# Nanobody substitutions against a GreA/GreB C-terminal domain

The target was a bacterial transcription elongation factor GreA/GreB C-terminal domain-containing protein.

Target sequence: MQTVAAVVPARARAQAKDRVELGCRVVVREARSRRAHTLTLVSPGEADPERDHISTESPLGQALLGRRLGESITIRAPIGELQYHIIEIT

Starting nanobody, numbered sequentially along the chain: QVQLQESGGGLVQAGGSLRLSCAASGSISSIDAMGWYRQAPGKEREFVAAISSGGTTNYADSVKGRFTISRDNAKNTVYLQMNSLKPEDTAVYYCAVFSLGEEDTDYWGQGTQVTVSS

This is the structural model for those sequences.
């Protein structure tokens, strides 16, 4: 094993992940509008709406944590139910 | 922070129409939704209509078919077209922005009065 963690190619770490977790970049598609949104899951203190860095404790963050690529999630918000499809996890 | 500027309220006769507008300024995420609530004297604030940034809409049953919500994403402005108004629609109408990406952080306007006379 000549390769240590420091020499692991960045593309291997950026490849599709199996599950959404803290630090992931996630692309979701809103089911009815079909509009895609790119989000990054961060700690609550690191949330930044202008960069779409969303808190793991937000409604959308909670729904995404632990989900797999291709799954659908449903958010029950004051505006009603919103359904998103997870189309990328990196 | 988000600031909301409401306009378009007023006095109108039953059967008439009004269009409310609400412009949002400040930091708004690409997934945030905007909407309208109303509060009549002696009643609790109730949901009227909302629209997601992607254009998904939801309406209270009492306004379906009469009210239409729309959004101009370039201006971060939400509109409520209110047709076939009834005296029961009399209320203060509040604009709101709902964050799906932040914990329990919602922004509310100061409200605009809508009065529908018989």
């Amino acid at each position: 094993m000549q390769t240590v963690a420091a020499v692991v190619p960045a593309r291997a770490r950026a490849q599709a992940k199996d599950r959404v977790e803290l630090g992931c970049r996630v692309v979701v598609r809103e089911a009815r509008s079909r509009r895609a949104h790119t989000l990054t899951l961060v700690s609550p203190g690191e949330a930044d709406p202008e960069r779409d860095h969303i808190s793991t404790e937000s409604p959308l963050g909670q729904a995404l944590l632990g989900r797999r690529l291709g799954e659908s999630i449903t958010i029950r918000a004051p505006i009603g139910e919103l359904q998103y499809h997870i189309i990328e996890i990196t | 922070q988000v600031q909301l500027q409401e306009s378009g309220g007023g006095l109108v006769q039953a059967g008439g129409s009004l269009r409310l507008s609400c412009a949002a300024s400040g930091s708004i995420s690409s997934i945030d939704a905007m909407g309208w609530y109303r509060q009549a004297p002696g009643k609790e604030r109730e949901f009227v209509a909302a629209i997601s940034s992607g254009g998904t809409t939801n309406y209270a049953d009492s306004v379906k078919g009469r009210f239409t919500i729309s959004r101009d994403n370039a201006k971060n402005t939400v509109y409520l077209q209110m047709n076939s108004l009834k005296p029961e629609d009399t209320a203060v109408y509040y604009c709101a922005v709902f964050s799906l990406g932040e914990e329990d952080t919602d922004y509310w306007g100061q409200g605009t009065q809508v009065t529908v006379s018989s």

All structures and outcomes here reflect a prediction model's view of the interface, and none was measured in a laboratory.

## CDR1 and CDR2 at the target's strands

The first step, S27H+A33P+T56S, ranked better than the starting design and became the parent. In CDR1, H27 kept the hydrogen bond to target E50 and added packing against it, while P33 rested on target I79 as alanine had. In CDR2, S56 still bonded to target E30, giving up contact with target L82 but reaching the backbone of target S33. The gain could not be assigned to any one substitution.

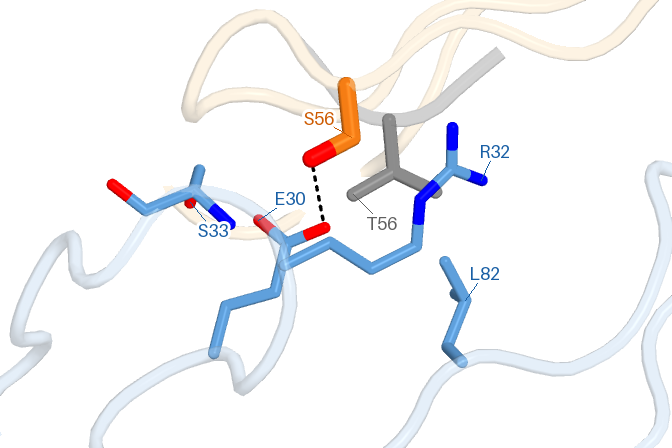
T56S near target E30, R32, S33 and L82, with the old side chain gray, the new one orange and target residues blue. Dashes in these pictures mark polar contacts in a single prediction; some don't hold up in repeat predictions, and the text doesn't count them.

S30N+I31P+S53L ranked far worse than the parent, and no reliable complex was predicted. In the parent, S30 and S53 hydrogen-bonded to target D52 and H37 respectively, and I31 lay against target H37, L39, L60 and Y84. Proline shortens that hydrophobic reach and constrains the backbone, while leucine lacks serine's hydroxyl, so several causes were plausible.

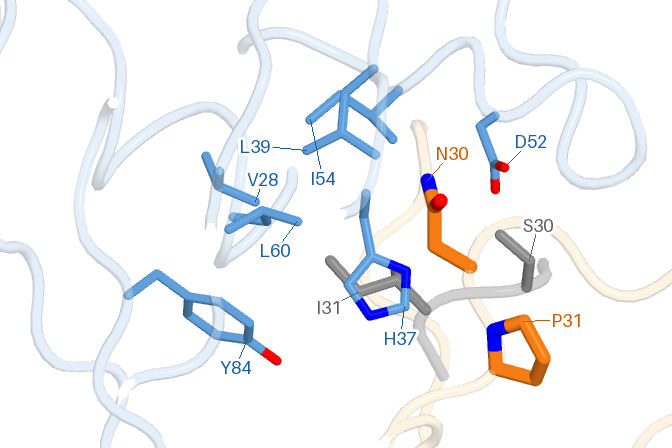
I31P and S30N laid onto the parent's pose, near target H37, L39, D52, L60 and Y84.

## CDR3 and the surface from target I54 to L60

With G54A+L100Y, predicted affinity decreased sharply, and the model again could not place the binder with confidence. G54 in CDR2 had only grazed the target, whereas L100 in CDR3 had touched target L60 and bonded through its backbone to target S58 and L60. Both replacements added bulk, possibly more than these sites could accommodate.

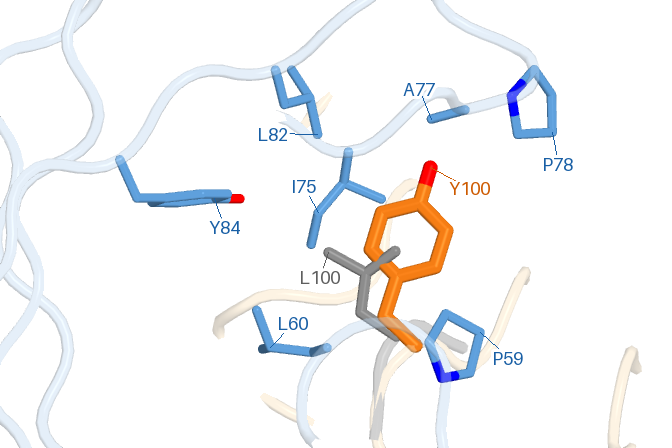
L100Y near target P59, L60, I75 and L82.

G101L+E103V underperformed the parent in silico. L101 met target P49 and I54 but lost glycine's backbone hydrogen bond to target S55. V103 removed a negative charge beside target E57, yet also gave up a bond to target S55. Binder S30 lost its bonds to target D52 as well, suggesting that the disturbance had spread to CDR1.

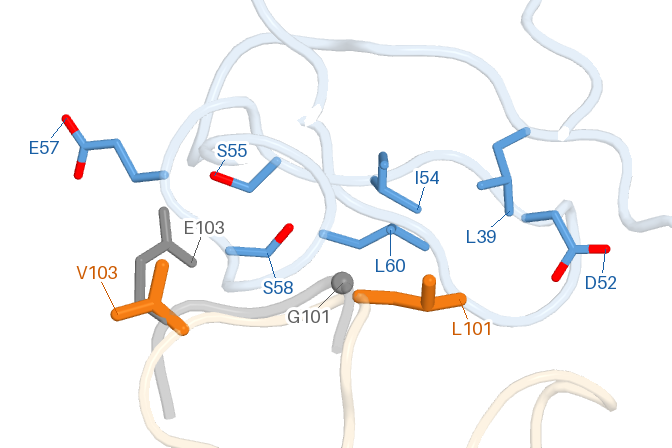
G101L and E103V near target I54, S55, E57 and L60.

The next variant, S53E+S99F+G101L, was expected to be a weaker binder. E53 exchanged a hydrogen bond to target H37 for a salt bridge with target R35, and F99, like serine, hardly reached target P59. L101 again traded the bond to target S55 for hydrophobic contact, and CDR1 again lost bonds to target D52. A side chain at 101 may have crowded the neighboring loop.

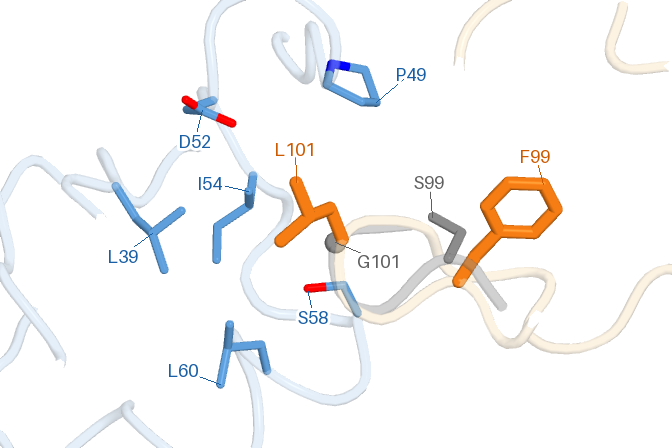
G101L and S99F near target P49, D52, I54 and L60.

P33S+L100H+G101I ranked worse. H100 preserved the backbone bonds and extended to target I75 and L82. I101 touched target P49 and I54 while keeping the bond to target S55, so loss of that bond could not explain every setback involving position 101. Binder S33, F47 and F98 all lost packing against target I79, a possible source of the decline.

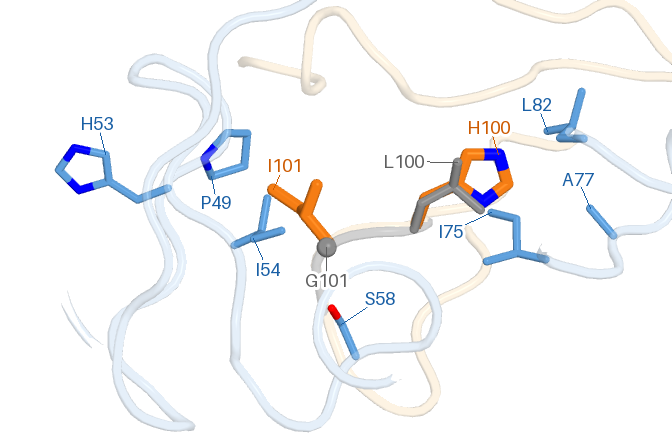
L100H and G101I near target P49, I54, S58, I75 and L82.

## The patches around target P49 and I79

Predicted affinity increased with S29F+S53T, which became the new parent. In CDR1, S29 had touched target P49 and hydrogen-bonded to target D52. F29 gave up the bond and spread across target D48, P49 and I54, probably burying more nonpolar surface. T53 replaced its bond to target H37 with packing against target R35 and H37, and binder S30 gained a bond to that histidine.

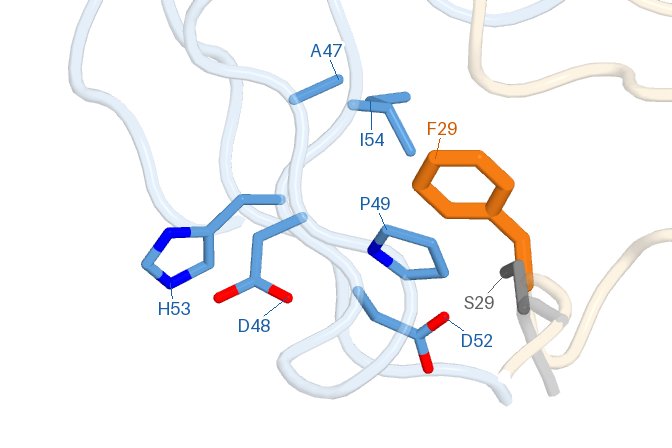
S29F near target D48, P49, D52 and I54.

I31D+N58M ranked far worse and yielded no trustworthy model of the complex. Aspartate introduced a charge where I31 had nestled against target H37, L60 and Y84, a setting likely to penalize it. In CDR2, methionine could not reproduce the N58 side chain's polar bond to the backbone of target I79.

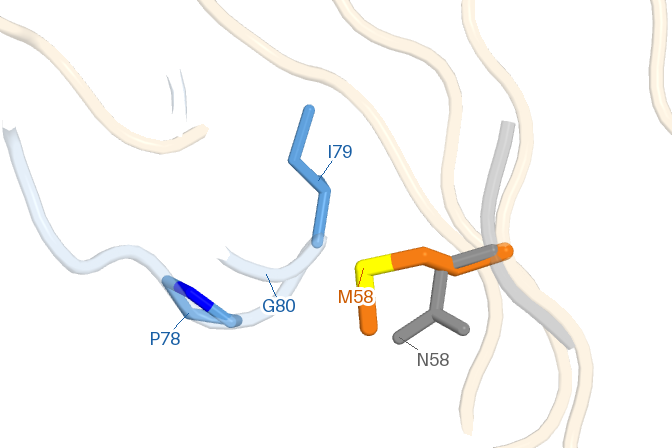
N58M laid onto the parent's pose, near target P78, I79 and G80.

## The rim near target E57 and D52

E102N+E103T outperformed the parent in silico and was carried forward. N102 kept the contact with target A47. T103 stayed against target E57, losing a hydrogen bond to target S55 but also the proximity of like charges. Removing two glutamates probably suited this acidic region. The earlier E103V had also removed a charge, but G101L may have masked any benefit.

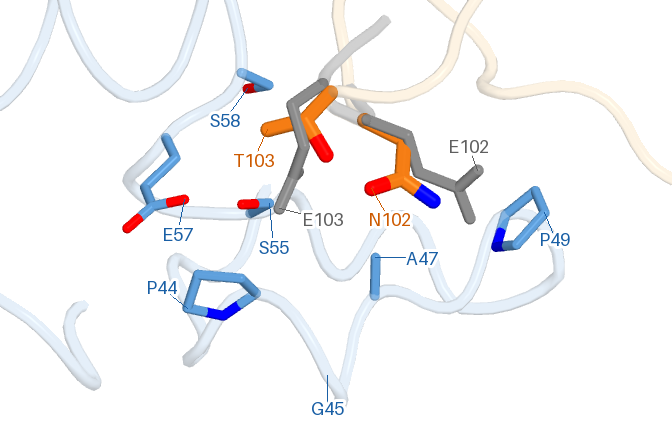
E103T and E102N near target A47, S55 and E57.

I28L+S30Y ranked worse. Residue 28 only brushed target P49 in either form. S30, however, had hydrogen-bonded to target H37 and D52, and Y30 made only glancing contact with them. Tyrosine carries its hydroxyl much farther from the backbone, apparently too far for these partners.

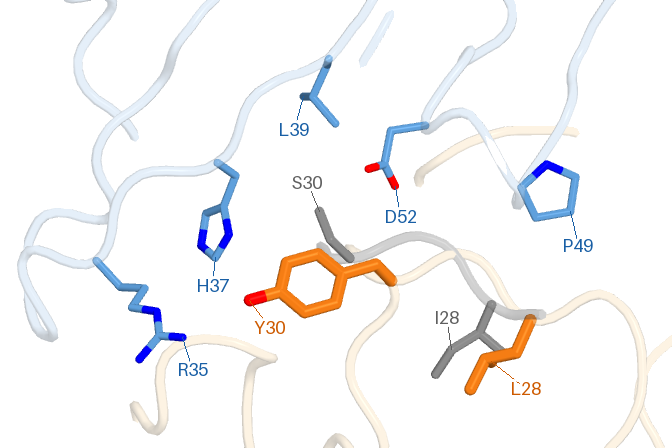
S30Y and I28L near target R35, H37, P49 and D52.

F29K+T53R+L100S was expected to be a much weaker binder, and its position on the target was uncertain. It replaced the ring covering target P49 and I54 with a charged chain, put arginine at a site facing the likewise positive target R35, and shortened residue 100 beside target L60. Any of these might have contributed.

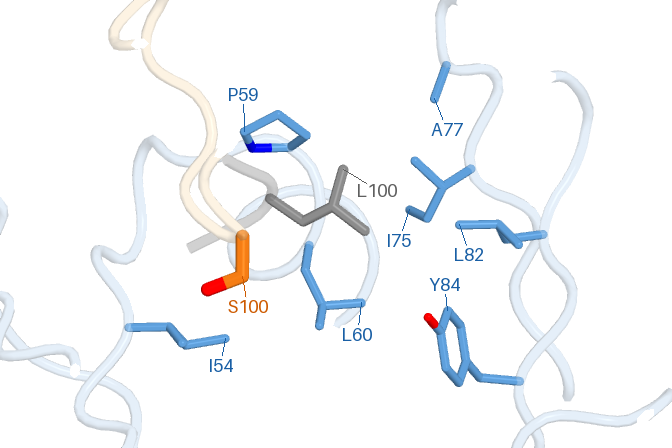
L100S laid onto the parent's pose, near target I54, L60, I75 and L82.

For F29Y+S99G, predicted affinity decreased. Y29 retained the ring's contacts and added others, including hydrogen bonds to the backbone of target D48 and H53. Residue 99 remained at the fringe of target P59, and binder I31 lost contact with target L39. The contacts did not readily explain the result, although glycine may have made CDR3 more flexible.

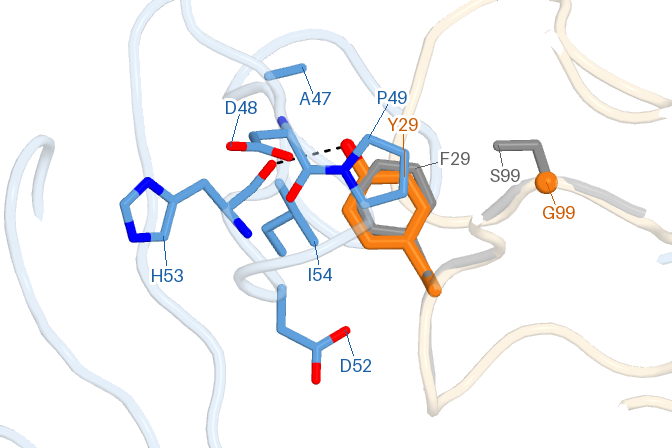
F29Y and S99G near target D48, P49, H53 and I54.

H27S+F29S, which restored two starting residues, underperformed by a wide margin in silico. S27 no longer lay against target E50. S29 recovered its bond to target D52 but left target D48 and I54 uncovered, and binder S30 lost its bond to target H37. The rings seemed to offer this surface more than small polar side chains could.

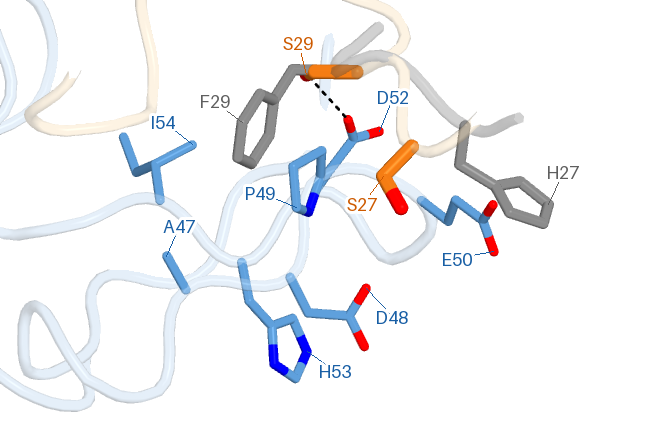
F29S and H27S near target D48, P49, E50, D52 and I54.

## The surface around target E30, H37 and L60

P33L+S56R+L100G ranked far worse. The model moved the binder to a different pose, with L33 against target L69 and I87, R56 bonded to the backbone of target K17 and I89, and G100 scarcely engaged. The substituted positions had previously held target I79, E30 and L60 respectively, so the new contacts came at the expense of the original site.

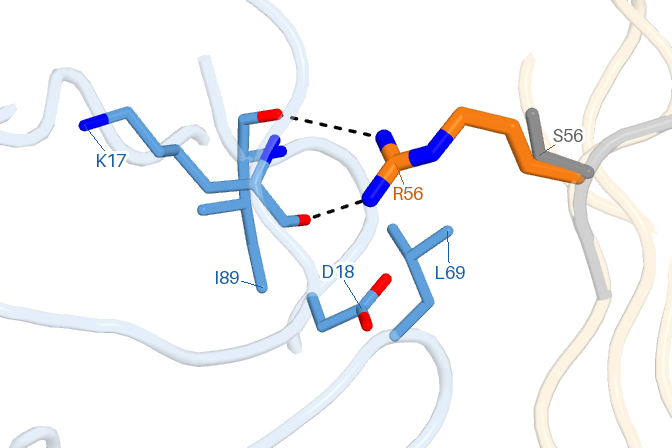
S56R near target K17, L69 and I89, with the old binder laid onto the new pose.

Predicted affinity decreased greatly with G54L+S56D. L54 added contacts with target E30, R35 and H37, but neighboring binder T53 lost its own with the latter two, as though displaced. D56 replaced the hydrogen bond to target E30 with a nearby like charge, which was probably repulsive.

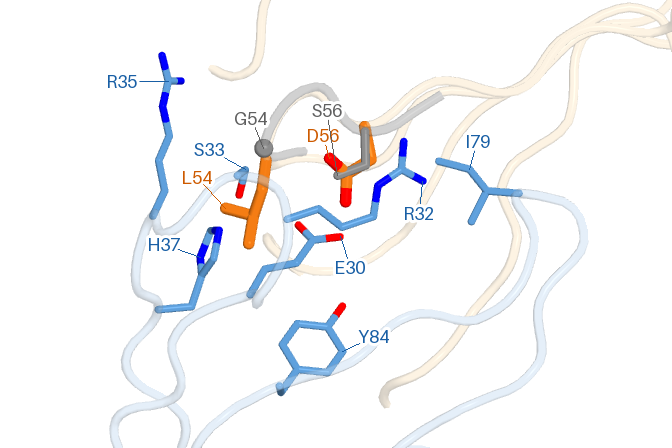
S56D and G54L near target E30, R32, R35 and H37.

I31L+L100F, although chemically conservative, also ranked far worse. L31 touched the same target residues as isoleucine, and F100 kept the backbone bonds while reaching target L60, I75, A77 and L82. Binder S30 lost its bond to target H37, and T53 its contact with target R35. These modest losses hardly explained so large a drop, and a poorer fit in shape remained a possibility.

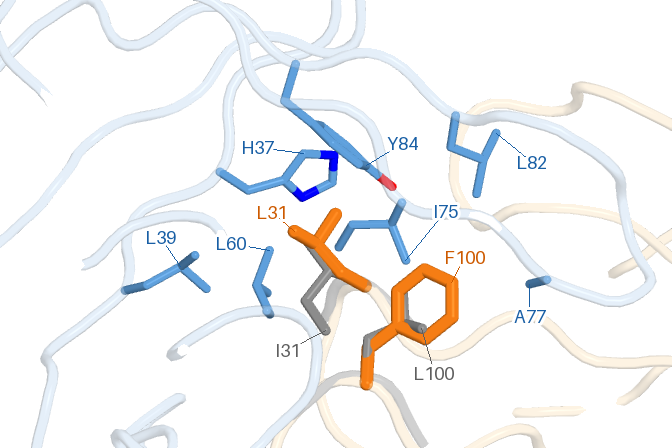
L100F and I31L near target H37, L60, I75, L82 and Y84.

T53S+T57S+T103K was expected to be a stronger binder and replaced the parent. S53 restored the hydrogen bond to target H37, which suggested that threonine had not been essential to the earlier gain. S57 bonded through its backbone to target R32. K103 lay against target E57, where its positive charge may have helped, although no salt bridge was modelled.

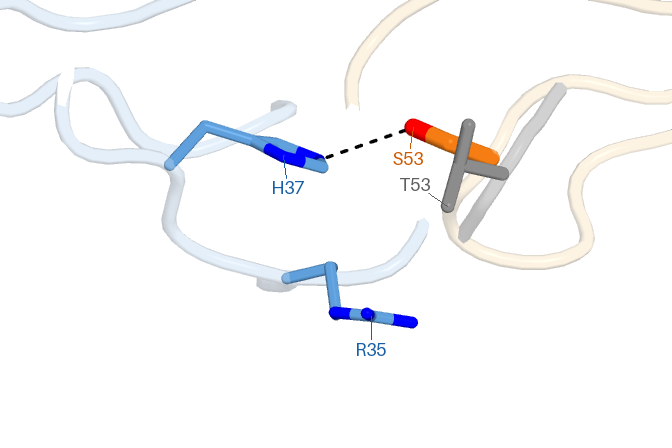
T53S near target R35 and H37.

## The loops around target D52 and I54

F29H+S56A+G101Q underperformed heavily in silico. H29 bonded to target D52 but lost phenylalanine's contacts with target D48 and I54. A56 had no hydroxyl for target E30, and Q101 touched target I54 while losing the backbone bond to target S55. Binder S30 also lost its bonds to target H37 and D52, so all three CDRs gave up polar contacts.

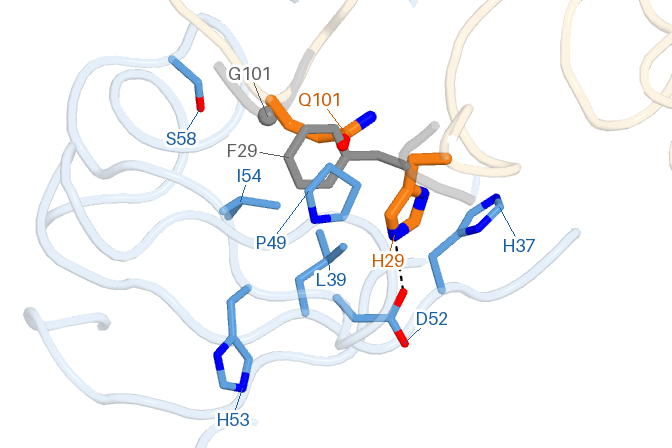
F29H and G101Q near target P49, D52, H53 and I54.

F29S+N102E ranked worse. Once more, serine bonded to target D52 but relinquished target D48 and I54, and binder S30 lost its bond to target H37. Residue 102 stayed peripheral, though glutamate returned a negative charge to an acidic neighborhood. Lost ring packing was a likely cause, but it was not tested alone.

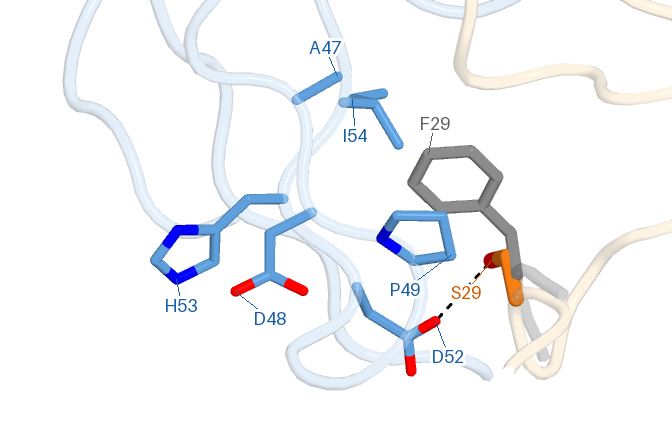
F29S near target D48, P49, D52 and I54.

## What the target asks of a binder

The best design overall was the one produced by T53S+T57S+T103K. It carried S27H+S29F+A33P+T56S+T57S+E102N+E103K relative to the start, ranked far better than that starting design, and had a confidently predicted interface.

Final sequence: QVQLQESGGGLVQAGGSLRLSCAASGHIFSIDPMGWYRQAPGKEREFVAAISSGGSSNYADSVKGRFTISRDNAKNTVYLQMNSLKPEDTAVYYCAVFSLGNKDTDYWGQGTQVTVSS

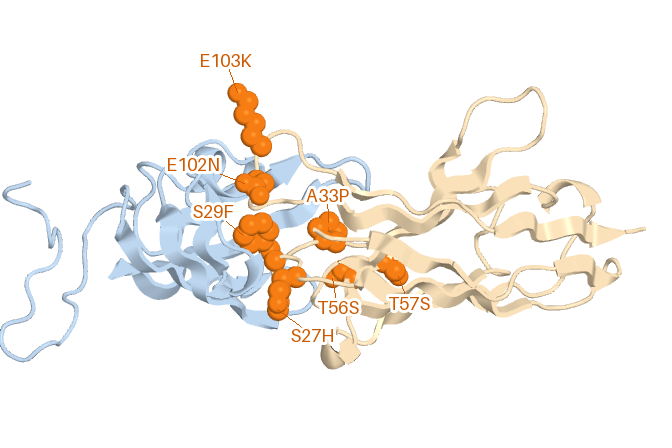
The final complex, with the target pale blue, the binder pale orange and side chains that differ from the start as orange spheres.

Because every step combined substitutions, the preferences at individual positions remained inferences. For packing, the predictions favored phenylalanine at binder position 29 over target P49 and I54, with H27 alongside at target E50. They also favored keeping I31 against target H37, L60 and Y84, while P33, A50 and F98 surrounded target I79.

Small hydroxyl side chains suited the target's polar strand residues: binder S30 served target H37 and D52, S52 and S56 served target E30, and S53 served target H37. Binder N58 bonded to target R32 and the backbone of target I79. In CDR3, the predictions favored keeping L100 and G101, whose backbones bonded to target S55, S58 and L60, followed by a neutral residue at 102 and a neutral or positive one at 103.

The predictions disfavored variants that placed acidic side chains near target E30 or E57, charge or proline at binder position 31, or added bulk at 30, 54 or 101. Every variant that replaced F29, I31 or L100 ranked worse, even with a similar residue, and extra contacts alone did not reliably signal a better design.